Shaping a minibinder for the Pam3 gp18 plug domain

The target is an Acetobacteraceae protein containing a cyanophage baseplate Pam3 plug gp18 domain. Its binding site combines an exposed beta strand with the proline-containing loop just before it and a second loop near the C-terminus.

Target sequence, possibly one domain of the full protein: MIYTVPLQPTAAQSMTCPIAGLQCHIWLRQLSTGLYMDLTVGTEALLRGVVCQNGTNIIRNPASLLPGRLYFTDTQGADDPTFSGLGSRFLLHYEDDTS

Starting minibinder, 88 residues: GDYDIKVTALPRRDDGEPPDPRYLLVRINYIAPNNLKVSFELYVRRGSILLLYDPKNKKVTRRFRIIRIRRDKDDPNILILRLRPLPQ

The two are predicted to dock like this:
């Protein structure tokens, strides 16, 4: 099951939403070298300063509280996400592990 | 046409993130599809672009330009954003 996380087309944003039934806080910021994510699940910081790449699972630790995959897609190609296309061209997906 | 939304003004962060003093930090809450409650904290100014669900069709998102920001007359913690829809 694939779920899309809504995002704003801004160079820096934080947001809170439930993912897989867990309250998550996402902090996204655009740097010259890429788009970087911090992720907190409940009170536990799972990710700090992870670069977001097209198609690559952002959750690098397999023992995380979120068992699925969190990744971007480019609806117009295969580019890594940049801030101006967030929420439309570049979509953030969570795909749970149903097996 | 143009739309108004009310958002919560927040104190600026002390971590050095805001780009310049014209930006205001706001909290925007809304319900996405499947009753997903989402809370954004964004720096915005006149000219900033937001991606929001269309008030006339809440399954479709549209881009809106903020064309005016003013404080609510009754609650100084509330900002009113005048949004102009952009072409798809």
């Amino acid at each position: 099951m694939i779920y899309t996380v809504p995002l704003q087309p801004t160079a820096a944003q934080s947001m809170t939403c439930p993912i897989a039934g867990l309250q998550c806080h996402i902090w996204l910021r655009q740097l010259s070298t890429g788009l970087y994510m911090d992720l907190t699940v409940g009170t536990e910081a799972l990710l700090r300063g992870v670069v977001c790449q097209n198609g690559t699972n952002i959750i690098r630790n397999p023992a995380s509280l979120l068992p699925g995959r969190l990744y971007f897609t480019d609806t117009q190609g295969a580019d890594d996400p940049t801030f101006s296309g967030l929420g439309s061209r570049f979509l953030l997906h969570y795909e749970d592990d149903t097996s | 046409g143009d739309y108004d939304i009310k958002v919560t003004a927040l104190p600026r962060r002390d971590d050095g993130e805001p780009p310049d003093p014209r930006y205001l930090l706001v909290r925007i809450n809304y319900i996405a599809p499947n009753n997903l409650k989402v809370s954004f904290e964004l720096y915005v100014r006149r000219g900033s672009i937001l991606l929001l669900y269309d008030p006339k069709n809440k399954k479709v998102t549209r881009r809106f330009r903020i064309i005016r920001i003013r404080r609510d007359k009754d609650d100084p913690n509330i900002l009113i954003l005048r949004l102009r829809p952009l072409p798809q």

All structures and binding effects here are computed predictions, not measurements. Each trial makes one or more replacements in the baseline, the best binder so far.

At the start, the binder's third strand pairs with the target strand through backbone hydrogen bonds, from binder Ser39 to target Thr16 and from binder Glu41 to target Ser14.

Problem: Would a variant with Ala32→Leu, Leu42→Tyr and Leu51→Tyr outcompete the baseline for the target?

Solution: No, it is predicted to lose badly. The original residues lie on the second, third and fourth strands: Ala32 meets target Pro6, Leu42 meets target Gln8 and Gln13, and Leu51 rests against target Pro9 and Gly87. With all three enlarged, the binder cannot be placed reliably. Crowding is plausible, but no single replacement can be blamed. The baseline stays.

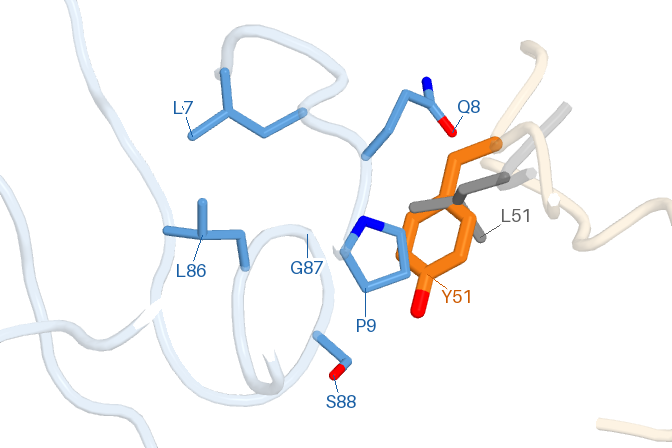
Leu51→Tyr near target Gln8, Pro9 and Gly87, with the old side chain in gray, the new one in orange and target residues in blue. These views use one predicted model apiece and draw its polar contacts as dashes; the discussion ignores those that don't recur across predictions.

Problem: Does Val38→Ala improve binding?

Solution: No, a large regression is predicted. Val38, on the third strand, nestles among target Pro6, Met15 and Cys17, and the alanine variant finds no convincing bound position. Losing two methyl groups probably leaves this nonpolar patch poorly filled. Valine stays.

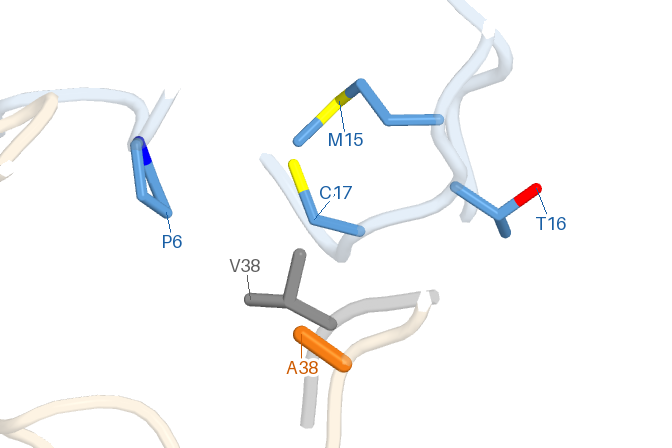
Val38→Ala, laid onto the earlier design's pose, beside target Pro6, Met15 and Cys17.

Problem: How would you characterise the outcome of Arg13→Val with Phe40→Trp?

Solution: Predicted binding is greatly improved. In a binder loop, position 13 gives up a hydrogen bond to target Ser14 and contact with target Trp27. On the third strand, Trp40 retains phenylalanine's contacts with target Pro6, Gln8 and Met15, loses Leu7, and adds a hydrogen bond to the Pro6 backbone. Tryptophan's ring NH, a donor that phenylalanine lacks, may explain the gain, though neither replacement is tested alone. Both enter the baseline.

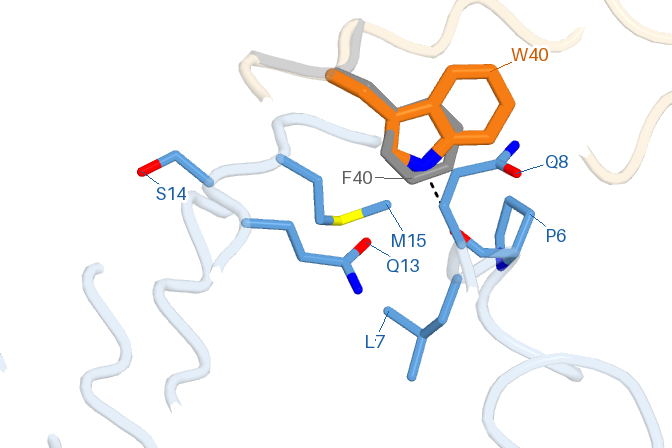
Phe40→Trp beside target Pro6, Gln8 and Met15.

Problem: In short, what is the expected effect of Asp15→Ile, Trp40→Val and Leu51→Asn?

Solution: They are expected to enhance binding. Loop residue Asp15 has no lasting contact, whereas Ile15 leans on target Ala12 and hydrogen-bonds through its backbone to target Trp27. Val40 lets go of target Pro6 but holds Gln8 and Met15. Asn51 preserves leucine's backbone bond to target Gln8 and contact with Pro9, while its amide bonds to the target backbone at Leu7 and Leu86. Binder Tyr30 also gains a hydrogen bond to target Gln8.

A short polar side chain seems well suited to exposed loop backbone, although the credit belongs to the set. All three are carried forward.

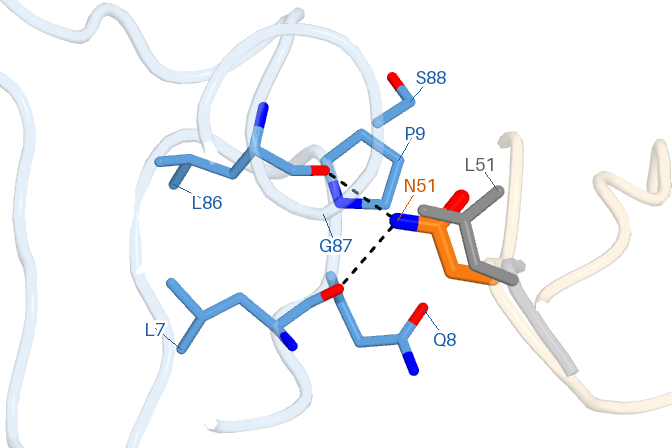
Leu51→Asn among target Leu7, Gln8, Pro9 and Leu86.

Problem: What would you expect from Leu42→Tyr on its own?

Solution: Expect much weaker binding. Leu42 now lies against target Gln8 and Thr10. Tyrosine keeps both and reaches target Gln13, and binder Val38 sits closer to target Met15 and Cys17, but binder Asn51 loses target Pro9. The bulky ring may shift how the binder sits, so extra contacts need not mean a better fit. Leucine stays.

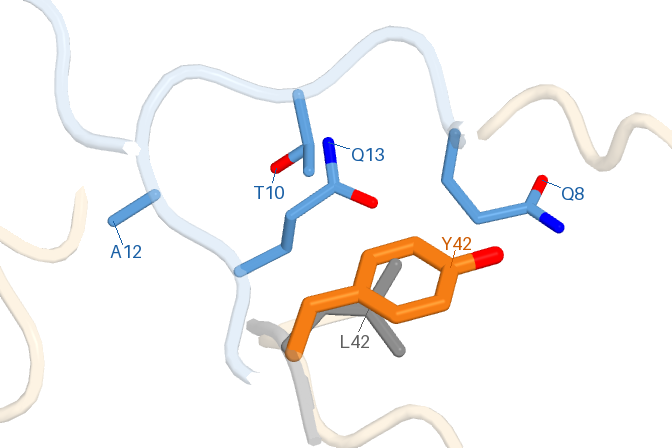
Leu42→Tyr beside target Gln8, Thr10 and Gln13.

Problem: Does Ser39→Ala undermine what the baseline already does well?

Solution: No, it keeps pace in predicted binding. Either residue pairs with target Thr16 through the backbone, so the serine hydroxyl appears dispensable. With no clear gain, the baseline keeps serine.

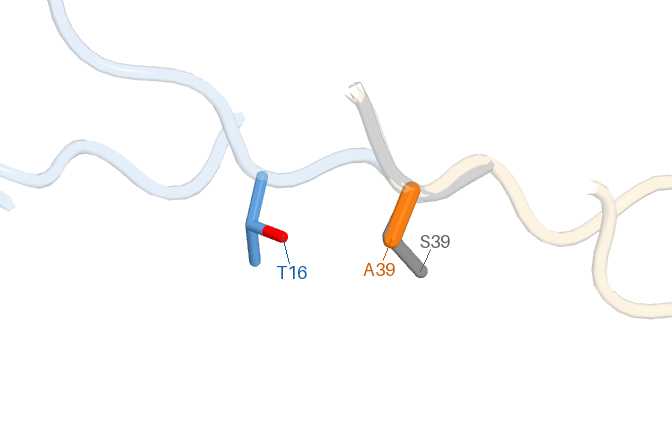
Ser39→Ala opposite target Thr16.

Problem: Would the Val38→Lys variant outcompete the baseline?

Solution: No, it is predicted to fall far behind. In this baseline Val38 only grazes target Pro6, Met15, Thr16 and Cys17. Lysine brushes a wider area, including target Tyr3 and Pro18, without settling, and binder Tyr30 and Val40 both lose target Gln8. A long, charged side chain probably suits this largely nonpolar spot poorly. The replacement is dropped.

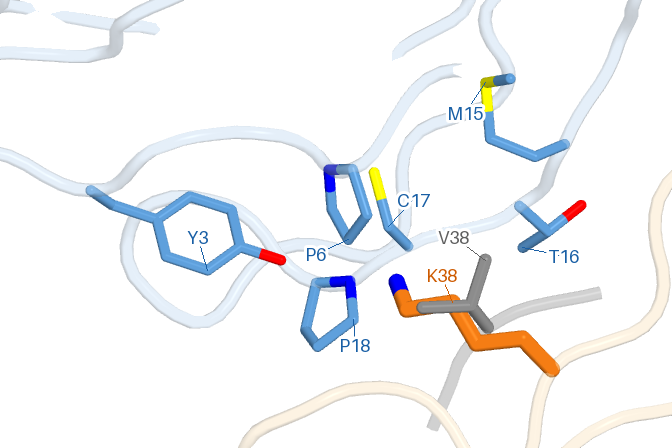
Val38→Lys near target Tyr3, Pro6, Cys17 and Pro18.

Problem: Does Gly16→Ser with Leu42→Tyr represent an improvement?

Solution: No, modelled binding regresses sharply. Binder loop position 16 trades a faint contact with target Trp27 for one with Ala12. Tyr42 again reaches target Gln13 and now hydrogen-bonds to Gln8, but binder Tyr30 loses its own bond to that glutamine, and binder Asn51 slips off target Pro9. Tyrosine's similar result alone makes it the likely cause. Neither replacement is kept.

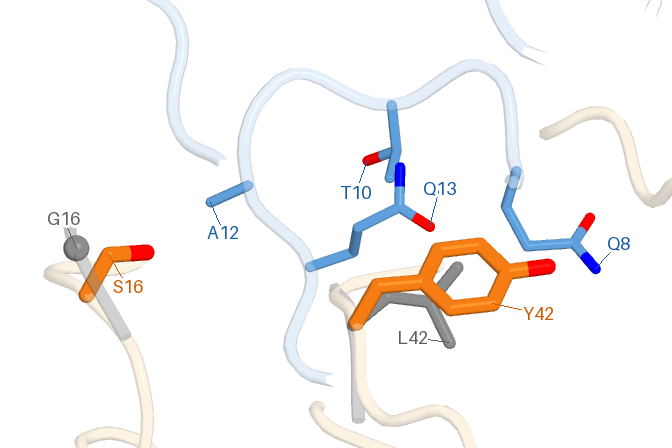
Leu42→Tyr and Gly16→Ser with target Gln8, Thr10, Ala12 and Gln13.

Problem: How would you describe binding after Val13→Arg and Lys37→Pro?

Solution: Binding is predicted to improve. The restored Arg13 lightly touches target Ser14, where valine has no steady partner. On the third strand, Lys37 only skims target Thr16, Cys17 and Pro18, while Pro37 sits against Pro18. Proline offers a compact nonpolar ring and a restrained backbone, either of which could help, though arginine may contribute too. Both join the baseline.

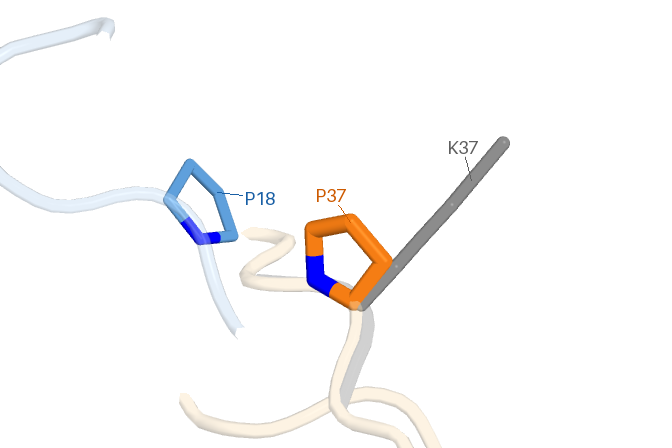
Lys37→Pro next to target Pro18.

Problem: Briefly, what effect should Leu36→Asn have?

Solution: It is expected to have essentially none. Leu36, on the third strand, spans target Pro6 and Pro18, while asparagine reaches only Pro18. Binder Ala32 also loses target Pro6, but binder Tyr30 and Tyr53 move against that proline, perhaps compensating. The baseline is unchanged.

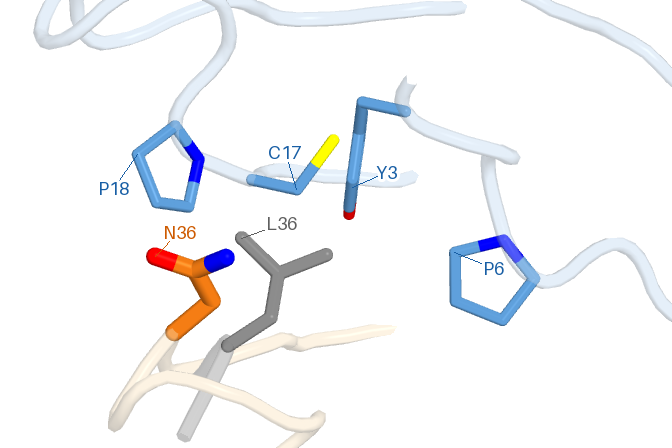
Leu36→Asn near target Pro6 and Pro18.

Problem: What would you expect if Ile15→Ala and Leu36→Val were applied together?

Solution: Expect weaker binding. Ala15 loses isoleucine's contact with target Ala12 and the backbone bond to target Trp27. Val36 keeps target Pro18 but not Pro6. Because Asn36 loses the same contact without evident cost, position 15 is the likelier source of the decline. Both are set aside.

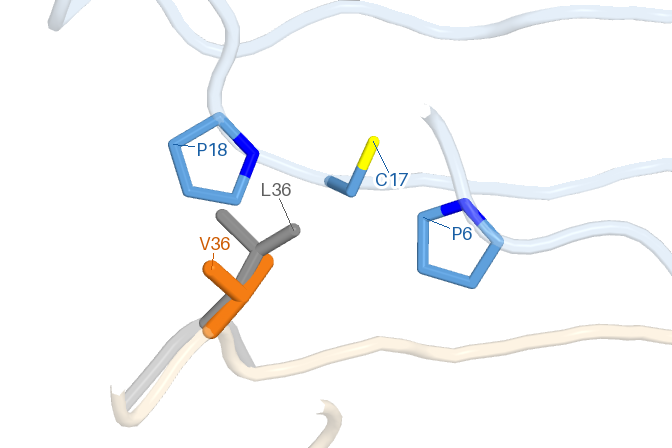
Leu36→Val near target Pro6, Cys17 and Pro18.

Problem: Do Ile15→Asp and Leu36→Ile undermine the baseline's hold on the target?

Solution: Yes, they are predicted to weaken it. Asp15 loses target Ala12 and merely brushes Trp27, while Ile36, like valine, retains only target Pro18. The pattern suggests that a sizeable nonpolar residue at 15 helps seat the binder loop, although a cost from beta-branched residues at 36 cannot be excluded. The baseline stands.

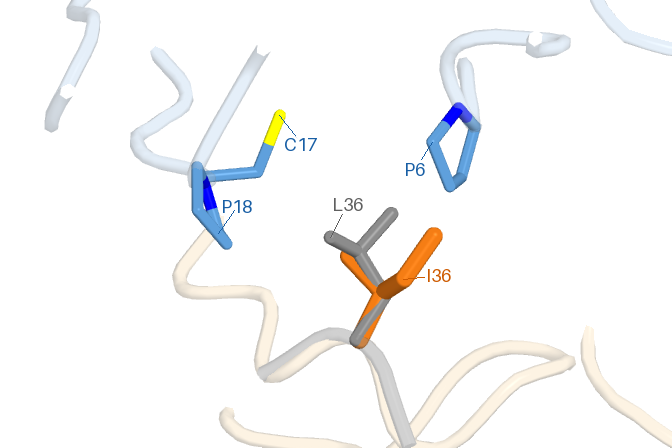
Leu36→Ile near target Pro6, Cys17 and Pro18.

Problem: Would a variant with Pro37→Phe and Glu41→Ser outcompete the baseline?

Solution: No, it is predicted to lose. Phe37 exchanges proline's close fit against target Pro18 for glancing contacts, and neighbouring binder Val38 loses target Pro6. Ser41 maintains glutamate's backbone pairing with target Ser14. That points toward position 37, though losing the glutamate's charge could also matter. Neither is adopted.

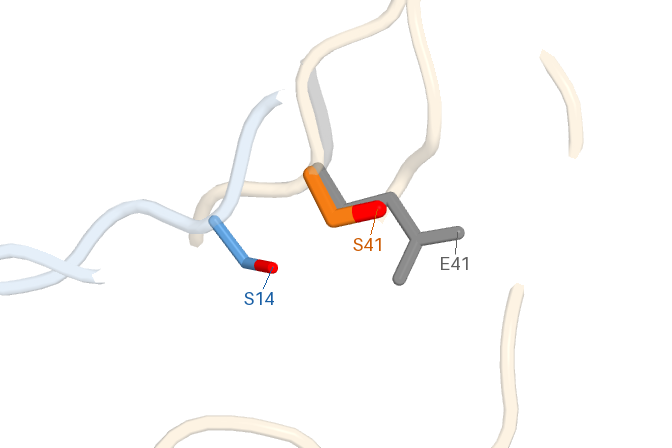
Glu41→Ser opposite target Ser14.

Problem: Is Tyr53→Pro an improvement?

Solution: Yes, an improvement is predicted. Neither residue at this fourth-strand position makes lasting contact with the target, although binder Arg13 gains a hydrogen bond to target Ser14. Local contacts do not explain the result, which may reflect a change in the binder's own shape. Pro53 enters the baseline.

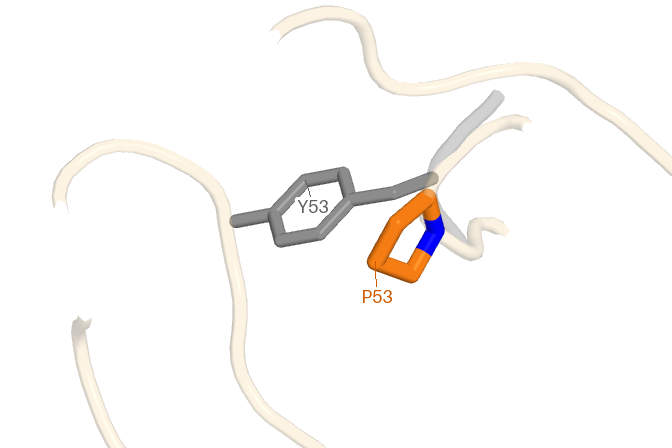
Tyr53→Pro, with no target residue close enough to be drawn.

Problem: How would you characterise binding with Val38→Leu and Leu42→Ser?

Solution: Predicted binding is severely impaired. Leu38 keeps target Pro6 and adds Cys17. Ser42 hydrogen-bonds to target Thr10 and the Ala12 backbone and touches Gln13, but abandons Gln8. Binder Val40 loses that glutamine too, and binder Arg13 loses its bond to target Ser14. The new polar bonds may not repay the lost packing, or Leu38 may be too large for its place. Both are discarded.

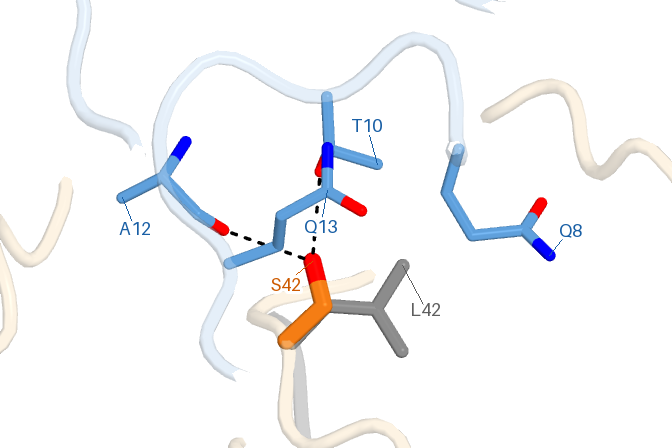
Leu42→Ser beside target Gln8, Thr10, Ala12 and Gln13.

Problem: What is the expected effect of Ala32→Glu?

Solution: Binding is expected to stay about the same. Glu32 keeps alanine's contact with target Pro6 and reaches target Tyr3, as do binder Asn34 and Leu36. Meanwhile binder Leu36 loses target Pro6, and binder Arg13 and Tyr30 lose their hydrogen bonds to the target. Gains and losses plausibly cancel, and alanine stays.

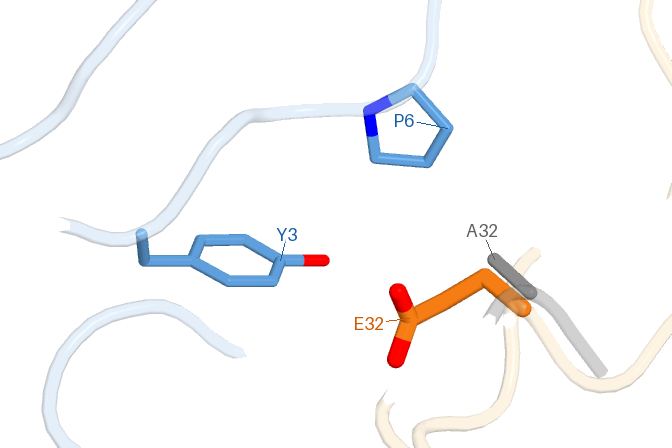
Ala32→Glu beside target Tyr3 and Pro6.

The best design overall carries Asp15→Ile, Lys37→Pro, Phe40→Val, Leu51→Asn and Tyr53→Pro relative to the start. It is predicted to bind far better, with a confidently modelled interface.

Final sequence: GDYDIKVTALPRRDIGEPPDPRYLLVRINYIAPNNLPVSVELYVRRGSILNLPDPKNKKVTRRFRIIRIRRDKDDPNILILRLRPLPQ

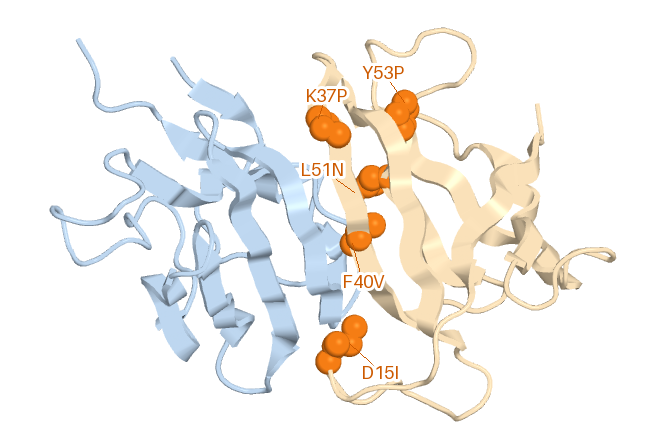
The whole final complex, with the target in pale blue, the binder in pale orange and side chains that differ from the start as orange spheres.

The predictions favor a binder that pairs a strand with target Ser14 and Thr16. Binder positions 39 and 41 do this through their backbones, and 39 accepts serine or alanine. Around them, compact nonpolar side chains fit well: proline at 37 against target Pro18, valine at 38 by target Pro6, and leucine at 42 against target Gln8 and Thr10. Position 40 covers target Gln8 and Met15, and both tryptophan and valine appear there in favored combinations.

Beyond that strand, the predictions favor isoleucine at 15 near target Ala12 and asparagine at 51 to bond with the target's loop backbones, though neither is tested alone. Proline at 53 seems to help indirectly. Positions 32 and 36 tolerate glutamate and asparagine, respectively.

The clearest things to avoid, by these predictions, are alanine or lysine at 38 and tyrosine at 42. Leucine at 38 combined with serine at 42 also fares badly, so valine at 38 and leucine at 42 are the residues most worth preserving.